# Side-chain substitutions in a minibinder against a bacterial HIT domain-containing protein

A loop histidine, the first of the triad that gives the HIT family its name, is the landmark of the site considered here. The target, a bacterial HIT domain-containing protein, presents it among other loop residues and beside hydrophobic strand side chains. The binder is a helical miniprotein of 91 residues. Nothing here has been assayed: all structures and effects on binding are model predictions.

Target sequence: MSAGEIPVEFVFESSNLFAIKDIAPQAPTHILIIPKAHHENAAELSVNAPGVLSEMHGAAAKIAVDLNLDGYRSVFNTGASAGQSVFHAHLHILSGRPFAWPPG

Starting binder sequence: SVAYKARKLIEKLVKKLKKGEKITKKDLEELMELFKEAAKKKPGKAYAGAVVFVRALLQGDLKLAKMMAKALFNILKEVKEIEKEEAKANQ

In the starting complex, binder helix 2 lies against target P7 and I23, helix 3 crosses the strand residues F18 and I20, and helix 4 meets H38 and the loop carrying H88. Each mutant is made from, and compared with, the best design so far, called the incumbent.

## 1. G to L at position 49

Changing G to L at position 49 is predicted to weaken binding. This helix 3 glycine only grazes target V86, and the mutant cannot be placed reliably on the target. There may be too little room for a branched side chain, and glycine stays.

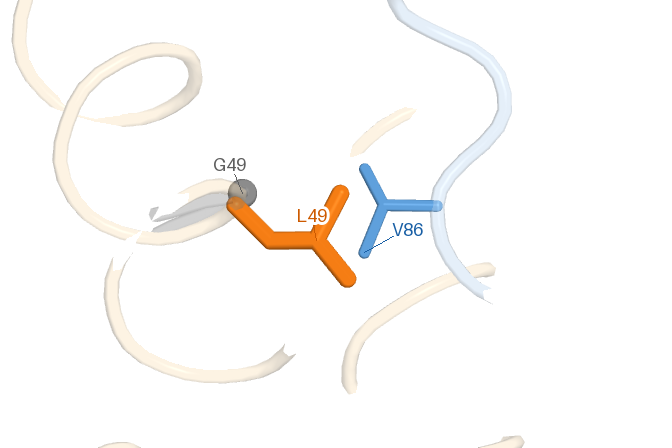
G to L at position 49, overlaid on the incumbent's pose near target V86, with the old residue gray, the new orange and the target blue. Throughout, dashed lines are the polar contacts of just the one model drawn; a bond that most other predictions lack is treated as absent in the text.

## 2. Y to V at position 47, V to Y at position 52

Together, Y to V at position 47 and V to Y at position 52 are expected to reduce affinity. On the incumbent's helix 3, Y47 covers target V8, I20 and I23, while V52 meets target H88. The mutant's binding mode is uncertain, so lost coverage at one position cannot be separated from possible crowding at the other.

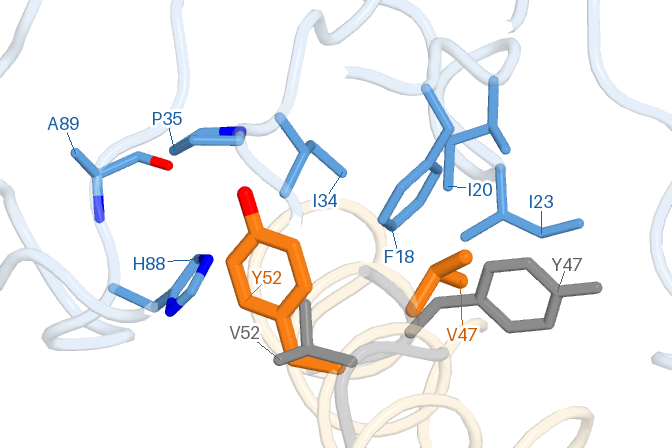
Y to V at position 47 and V to Y at position 52, overlaid on the incumbent's pose near target F18, I20, I23 and H88.

## 3. Y to W at position 47, G to Y at position 49

Weaker binding is predicted for Y to W at position 47 with G to Y at position 49. Both enlarge helix 3 side chains, and no dependable complex emerges. The result fits a space limit near target V86, although the tryptophan could also contribute.

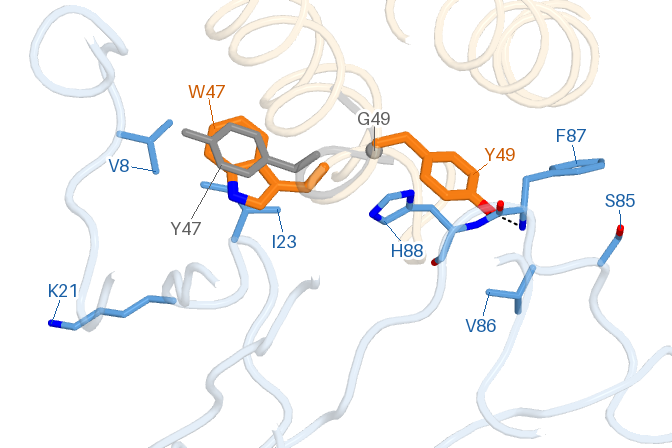
Y to W at position 47 and G to Y at position 49, with target V8, I23, V86 and H88.

## 4. K to G at position 45

The substitution of K to G at position 45 is expected to enhance affinity. At the start of helix 3, lysine forms a salt bridge with target D22 and lies against L32, V86, H90 and H92. Glycine merely brushes V86 and H90, while binder A48 gains contact with target I34, and binder L58 with target A3.

Burying a long, charged side chain here plausibly costs more than its salt bridge repays. This mutant becomes the incumbent.

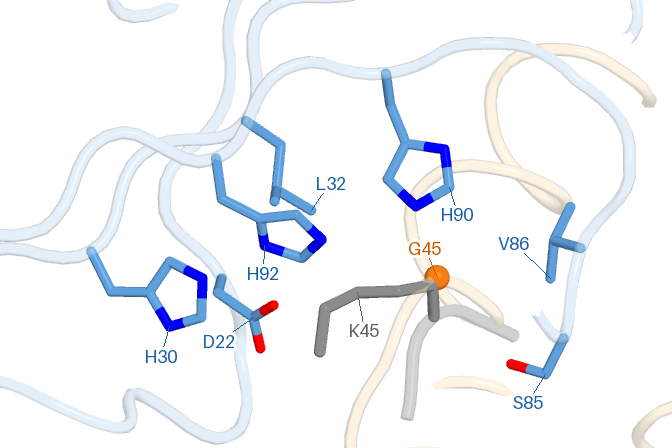
K to G at position 45, with target D22, L32, V86, H90 and H92.

## 5. L to G at position 58

Predicted affinity is essentially unchanged by L to G at position 58. The helix 3 leucine rests against target A3, G4 and I6, whereas glycine only skims M1 and S2. Binder Y47 also loses target V8, but new contacts with target P7, I20 and H90 may compensate. The incumbent is retained.

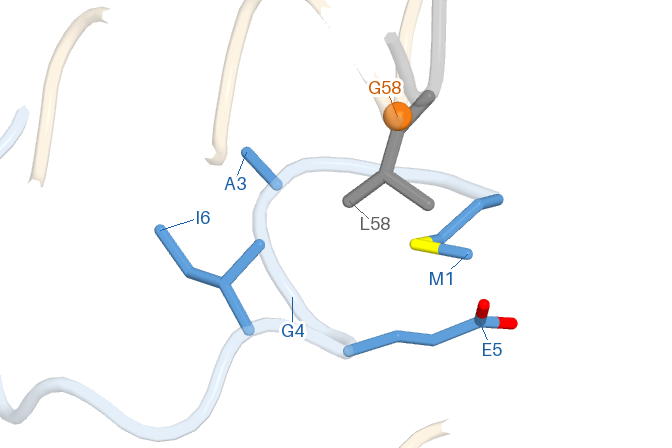
L to G at position 58, with target M1, A3, G4 and I6.

## 6. I to K at position 23, P to A at position 43

Combining I to K at position 23 with P to A at position 43 is predicted to leave binding much as it is. Both lie in binder loops. Position 23 loses a marginal contact with target A3, and position 43 trades contact with target A24 for a light touch on Q26. These peripheral sites appear tolerant, and neither substitution is kept.

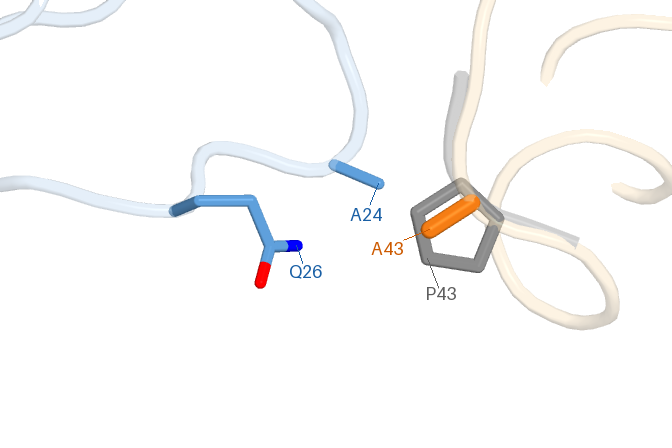
P to A at position 43, with target A24 and Q26.

## 7. K to W at position 36, G to R at position 44

The pairing of K to W at position 36 and G to R at position 44 is expected to reduce affinity sharply. In the incumbent, K36 on helix 2 leans on target I23, and the loop residue G44 lies just within reach of target D22 and L32. The mutant has no reliable placement. Arginine may crowd the site or strain the turn into helix 3, but its effect cannot be separated from that of tryptophan.

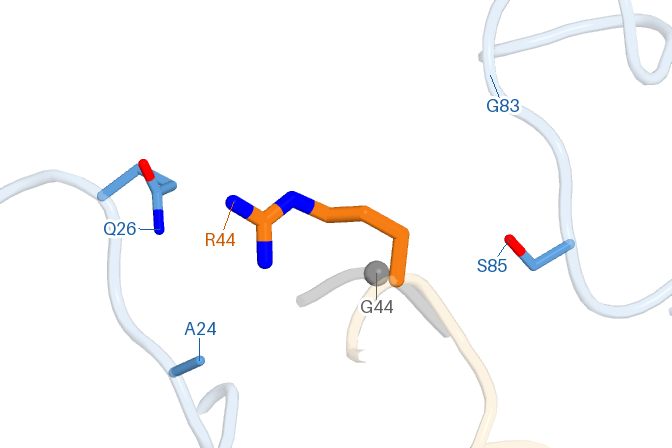
G to R at position 44, with target A24, Q26, G83 and S85.

## 8. A to R at position 39

On helix 2, A to R at position 39 is predicted to weaken binding. Alanine scarcely reaches target I23 and A24, whereas arginine lies against both, forms a salt bridge with D22 and hydrogen-bonds to the A24 backbone. Elsewhere, the binder gains contacts with target S85 and I20 and loses others with V8 and A3. The contacts do not readily explain the result, though desolvating and immobilizing arginine may be costly.

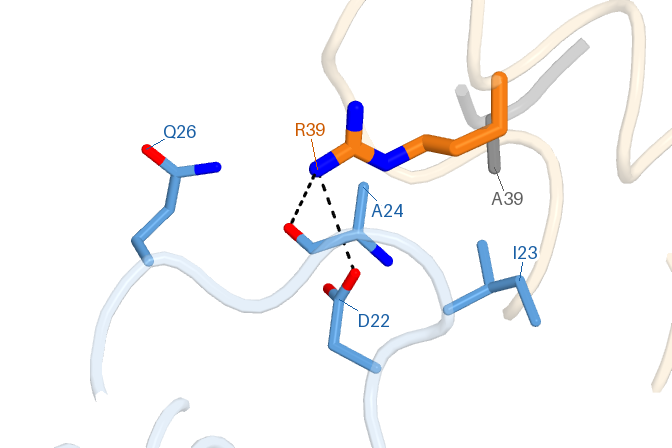
A to R at position 39, with target D22, I23, A24 and Q26.

## 9. V to R at position 51, I to H at position 75

A large loss of affinity is expected from V to R at position 51 with I to H at position 75. Binder V51 sits against target V8 and F18, and I75 on helix 4 against target S85 and V86. Both substitutions bring polar groups into largely nonpolar contacts, so either could explain why the model finds no convincing complex.

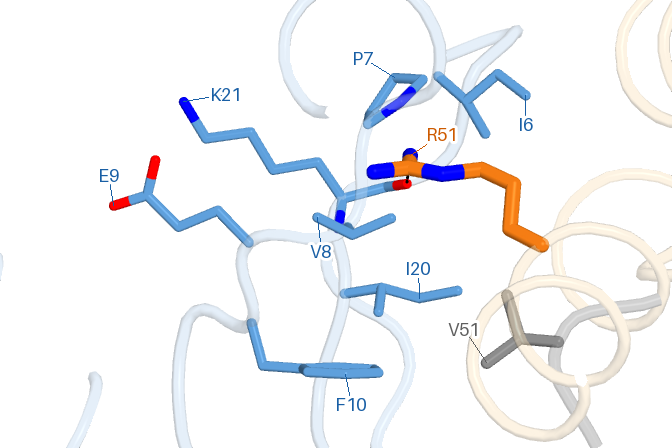
V to R at position 51, with target I6, V8, F10 and I20.

## 10. L to H at position 64

By itself, L to H at position 64 is predicted to weaken binding greatly. The helix 4 leucine rests on target H38, and with histidine the binder's placement becomes uncertain. An aliphatic surface probably suits the target's imidazole better than another polar ring does, although an effect on the binder's fold is also possible.

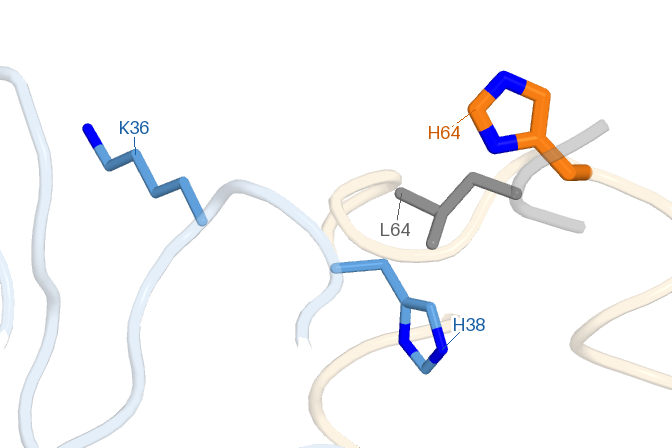
L to H at position 64, with target K36 and H38.

## 11. Y to S at position 47, L to N at position 58

The mutant carrying Y to S at position 47 and L to N at position 58 is expected to enhance affinity substantially. Serine gives up tyrosine's hydrophobic contacts with target V8, I20 and I23, instead meeting D22 and hydrogen-bonding to the I23 backbone. Binder N58 makes no lasting contact. Among other adjustments, binder V51 gains target I20, and binder A48 moves from target I34 to H90.

A small residue at position 47 may let helix 3 seat better, but neither substitution is tested alone. Both pass into the new incumbent.

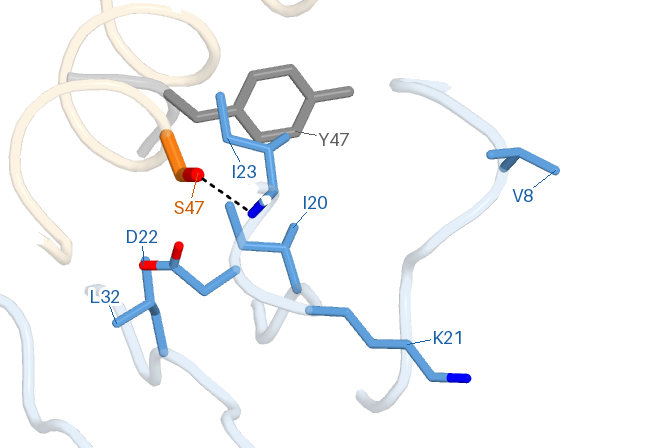
Y to S at position 47, with target V8, I20, D22 and I23.

## 12. N to M at position 58

Changing N to M at position 58 is expected to reduce affinity. Methionine reaches target E5 and I6, which asparagine does not, but the binder shifts. Despite some gains at positions 29 and 47, binder P43 loses target Q26 and binder M68 loses target V86. The added contact may not repay that rearrangement.

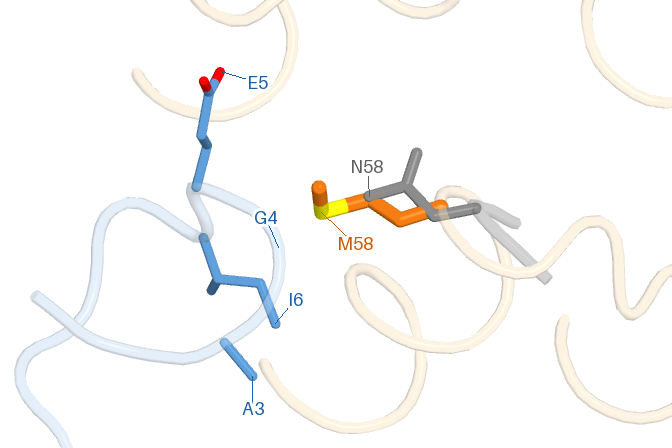
N to M at position 58, with target A3, G4, E5 and I6.

## 13. V to L at position 51

Much weaker binding is predicted for V to L at position 51. Valine contacts target F18 and I20, while leucine keeps I20 but exchanges F18 for V8. Binder M68 also loses target V86. Since both side chains are hydrophobic, this strand surface appears to select for size and shape, favoring the compact, β-branched valine.

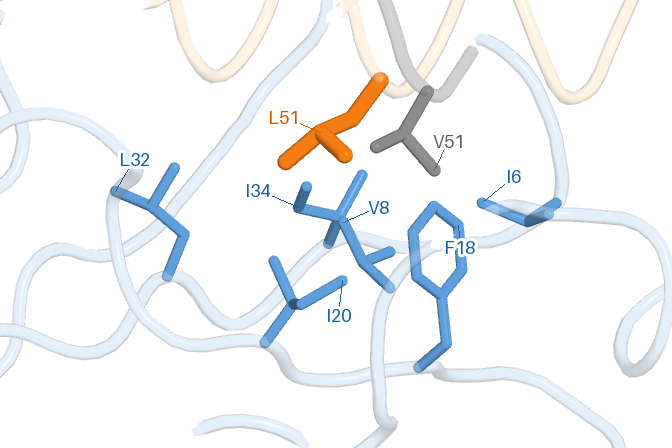
V to L at position 51, with target V8, F18 and I20.

## 14. K to M at position 25

On helix 2, K to M at position 25 is expected to leave affinity about the same. Lysine lies along target P7, whereas methionine reaches V8 and F10. One peripheral contact seems to replace another of similar value, and lysine stays.

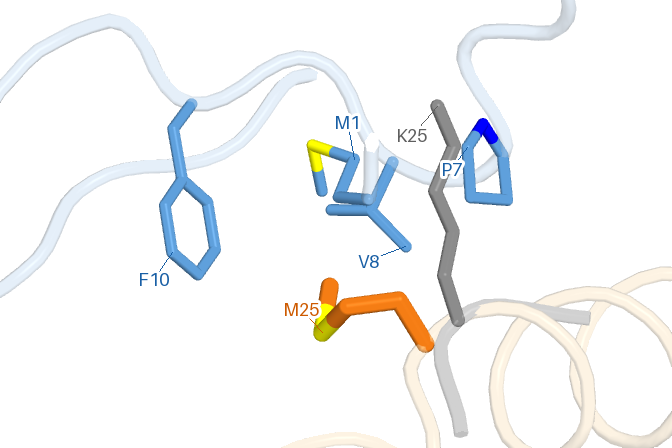
K to M at position 25, with target P7, V8 and F10.

## 15. K to V at position 40, S to N at position 47

Introducing K to V at position 40 with S to N at position 47 is predicted to weaken binding. Either residue at position 40, on helix 2, only grazes target A24. Binder N47 lies against target D22 and I23, but its hydrogen bond goes to the backbone of K21 in place of I23. The larger amide may fit less well, though the valine could share responsibility.

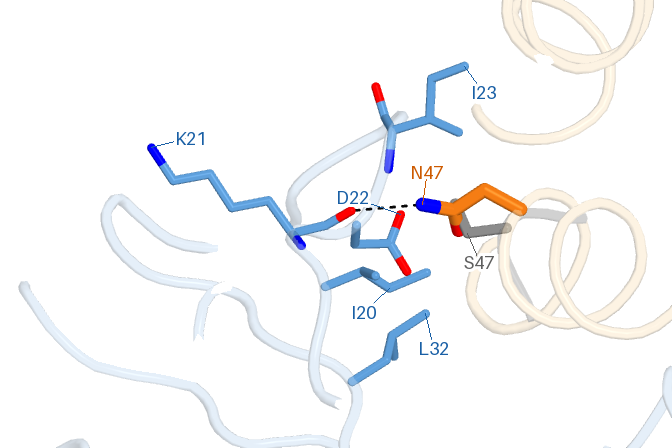
S to N at position 47, with target K21, D22 and I23.

## 16. N to L at position 58, A to D at position 71

Together, N to L at position 58 and A to D at position 71 are predicted to strengthen binding. The restored leucine meets target E5 and I6. On helix 4, aspartate keeps alanine's contact with target V86, adds F87 and hydrogen-bonds to the F87 backbone. Binder S47 gains a hydrogen bond to target D22, while binder E78 loses one to target S85.

A carboxylate is a good partner for an exposed backbone NH, and leucine suits the nonpolar target I6, so either substitution may contribute. Both are carried forward.

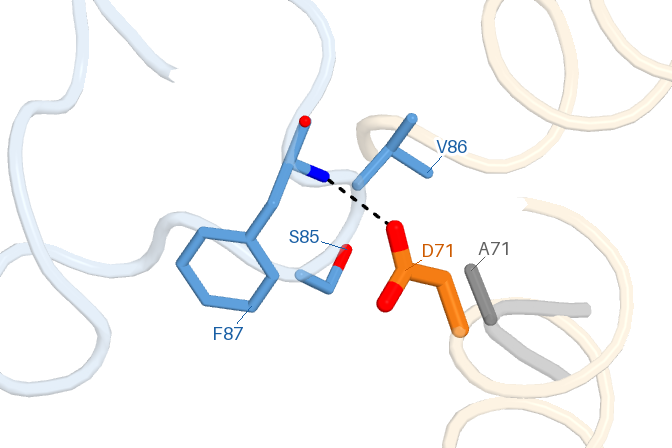
A to D at position 71, with target S85, V86 and F87.

## 17. S to A at position 47

No appreciable change in affinity is expected from S to A at position 47. Alanine remains against target D22 and I23 but lacks serine's hydrogen bonds to them. This suggests that small size matters more here than the hydroxyl group. The incumbent keeps serine.

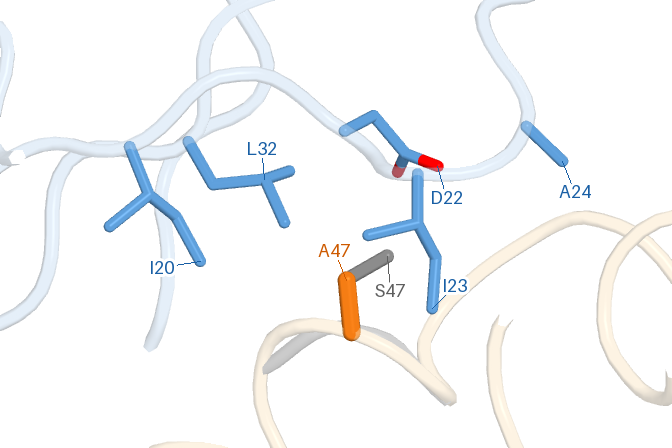
S to A at position 47, with target I20, D22 and I23.

## 18. S to P at position 47, M to Y at position 67

The combination of S to P at position 47 and M to Y at position 67 is expected to reduce affinity. Proline touches target D22 and I23 without hydrogen bonds. On helix 4, tyrosine keeps methionine's contact with target H38 and adds F87, including a backbone hydrogen bond. Alanine tolerates the same loss of bonds at position 47, so the contacts offer no clear explanation. Proline may distort helix 3, or tyrosine may be too bulky.

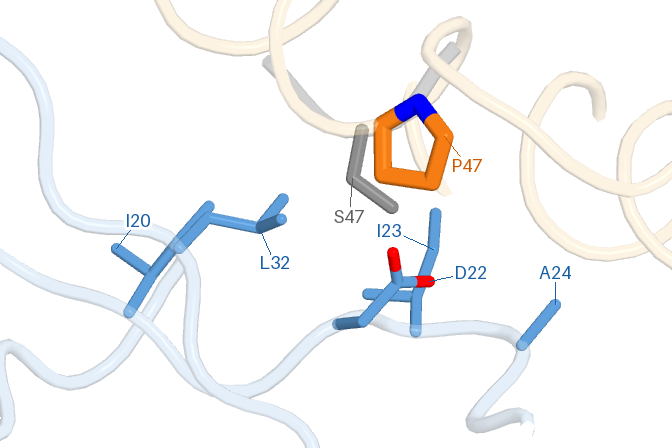
S to P at position 47, with target I20, D22 and I23.

## The best design and what the target favors

Mutant 16 ranks highest in the series and is predicted to bind far more strongly than the starting design. It differs from the start by K to G at position 45, Y to S at position 47 and A to D at position 71.

Final binder sequence: SVAYKARKLIEKLVKKLKKGEKITKKDLEELMELFKEAAKKKPGGASAGAVVFVRALLQGDLKLAKMMAKDLFNILKEVKEIEKEEAKANQ

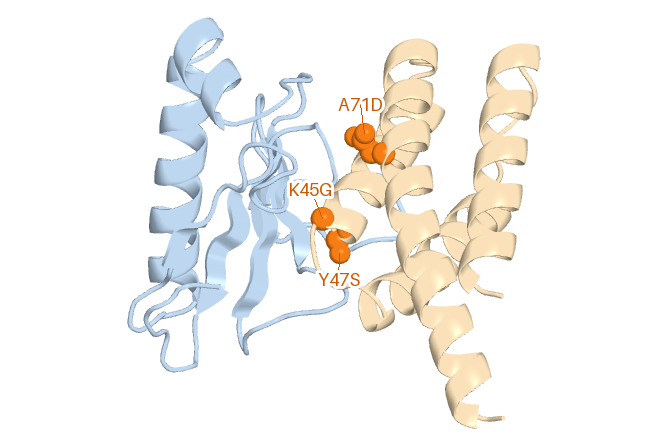
The final complex, with the target pale blue, the binder pale orange and the side chains that differ from the start as orange spheres.

The predictions favor a closely fitted hydrophobic center. Binder V51 covers target V8, F18 and I20, and binder L64 lies against target H38, with a single substitution at either position sharply lowering predicted affinity. Around them, binder V52 and M68 meet target H88, and helix 2 covers target P7 and I23.

Near target D22 and V86, the predictions favor small residues at the start of helix 3: glycine at positions 45 and 49, and serine or alanine at 47. Aspartate at position 71, bonded to the target F87 backbone, is favored in combination with leucine at 58. Binder positions 23, 25 and 43 tolerate the substitutions tried.

The changes to avoid, by the same predictions, are added bulk at positions 49 and 51, histidine at 64, methionine in place of asparagine at 58, and long basic side chains at 39 or 45, even when they form a salt bridge with target D22.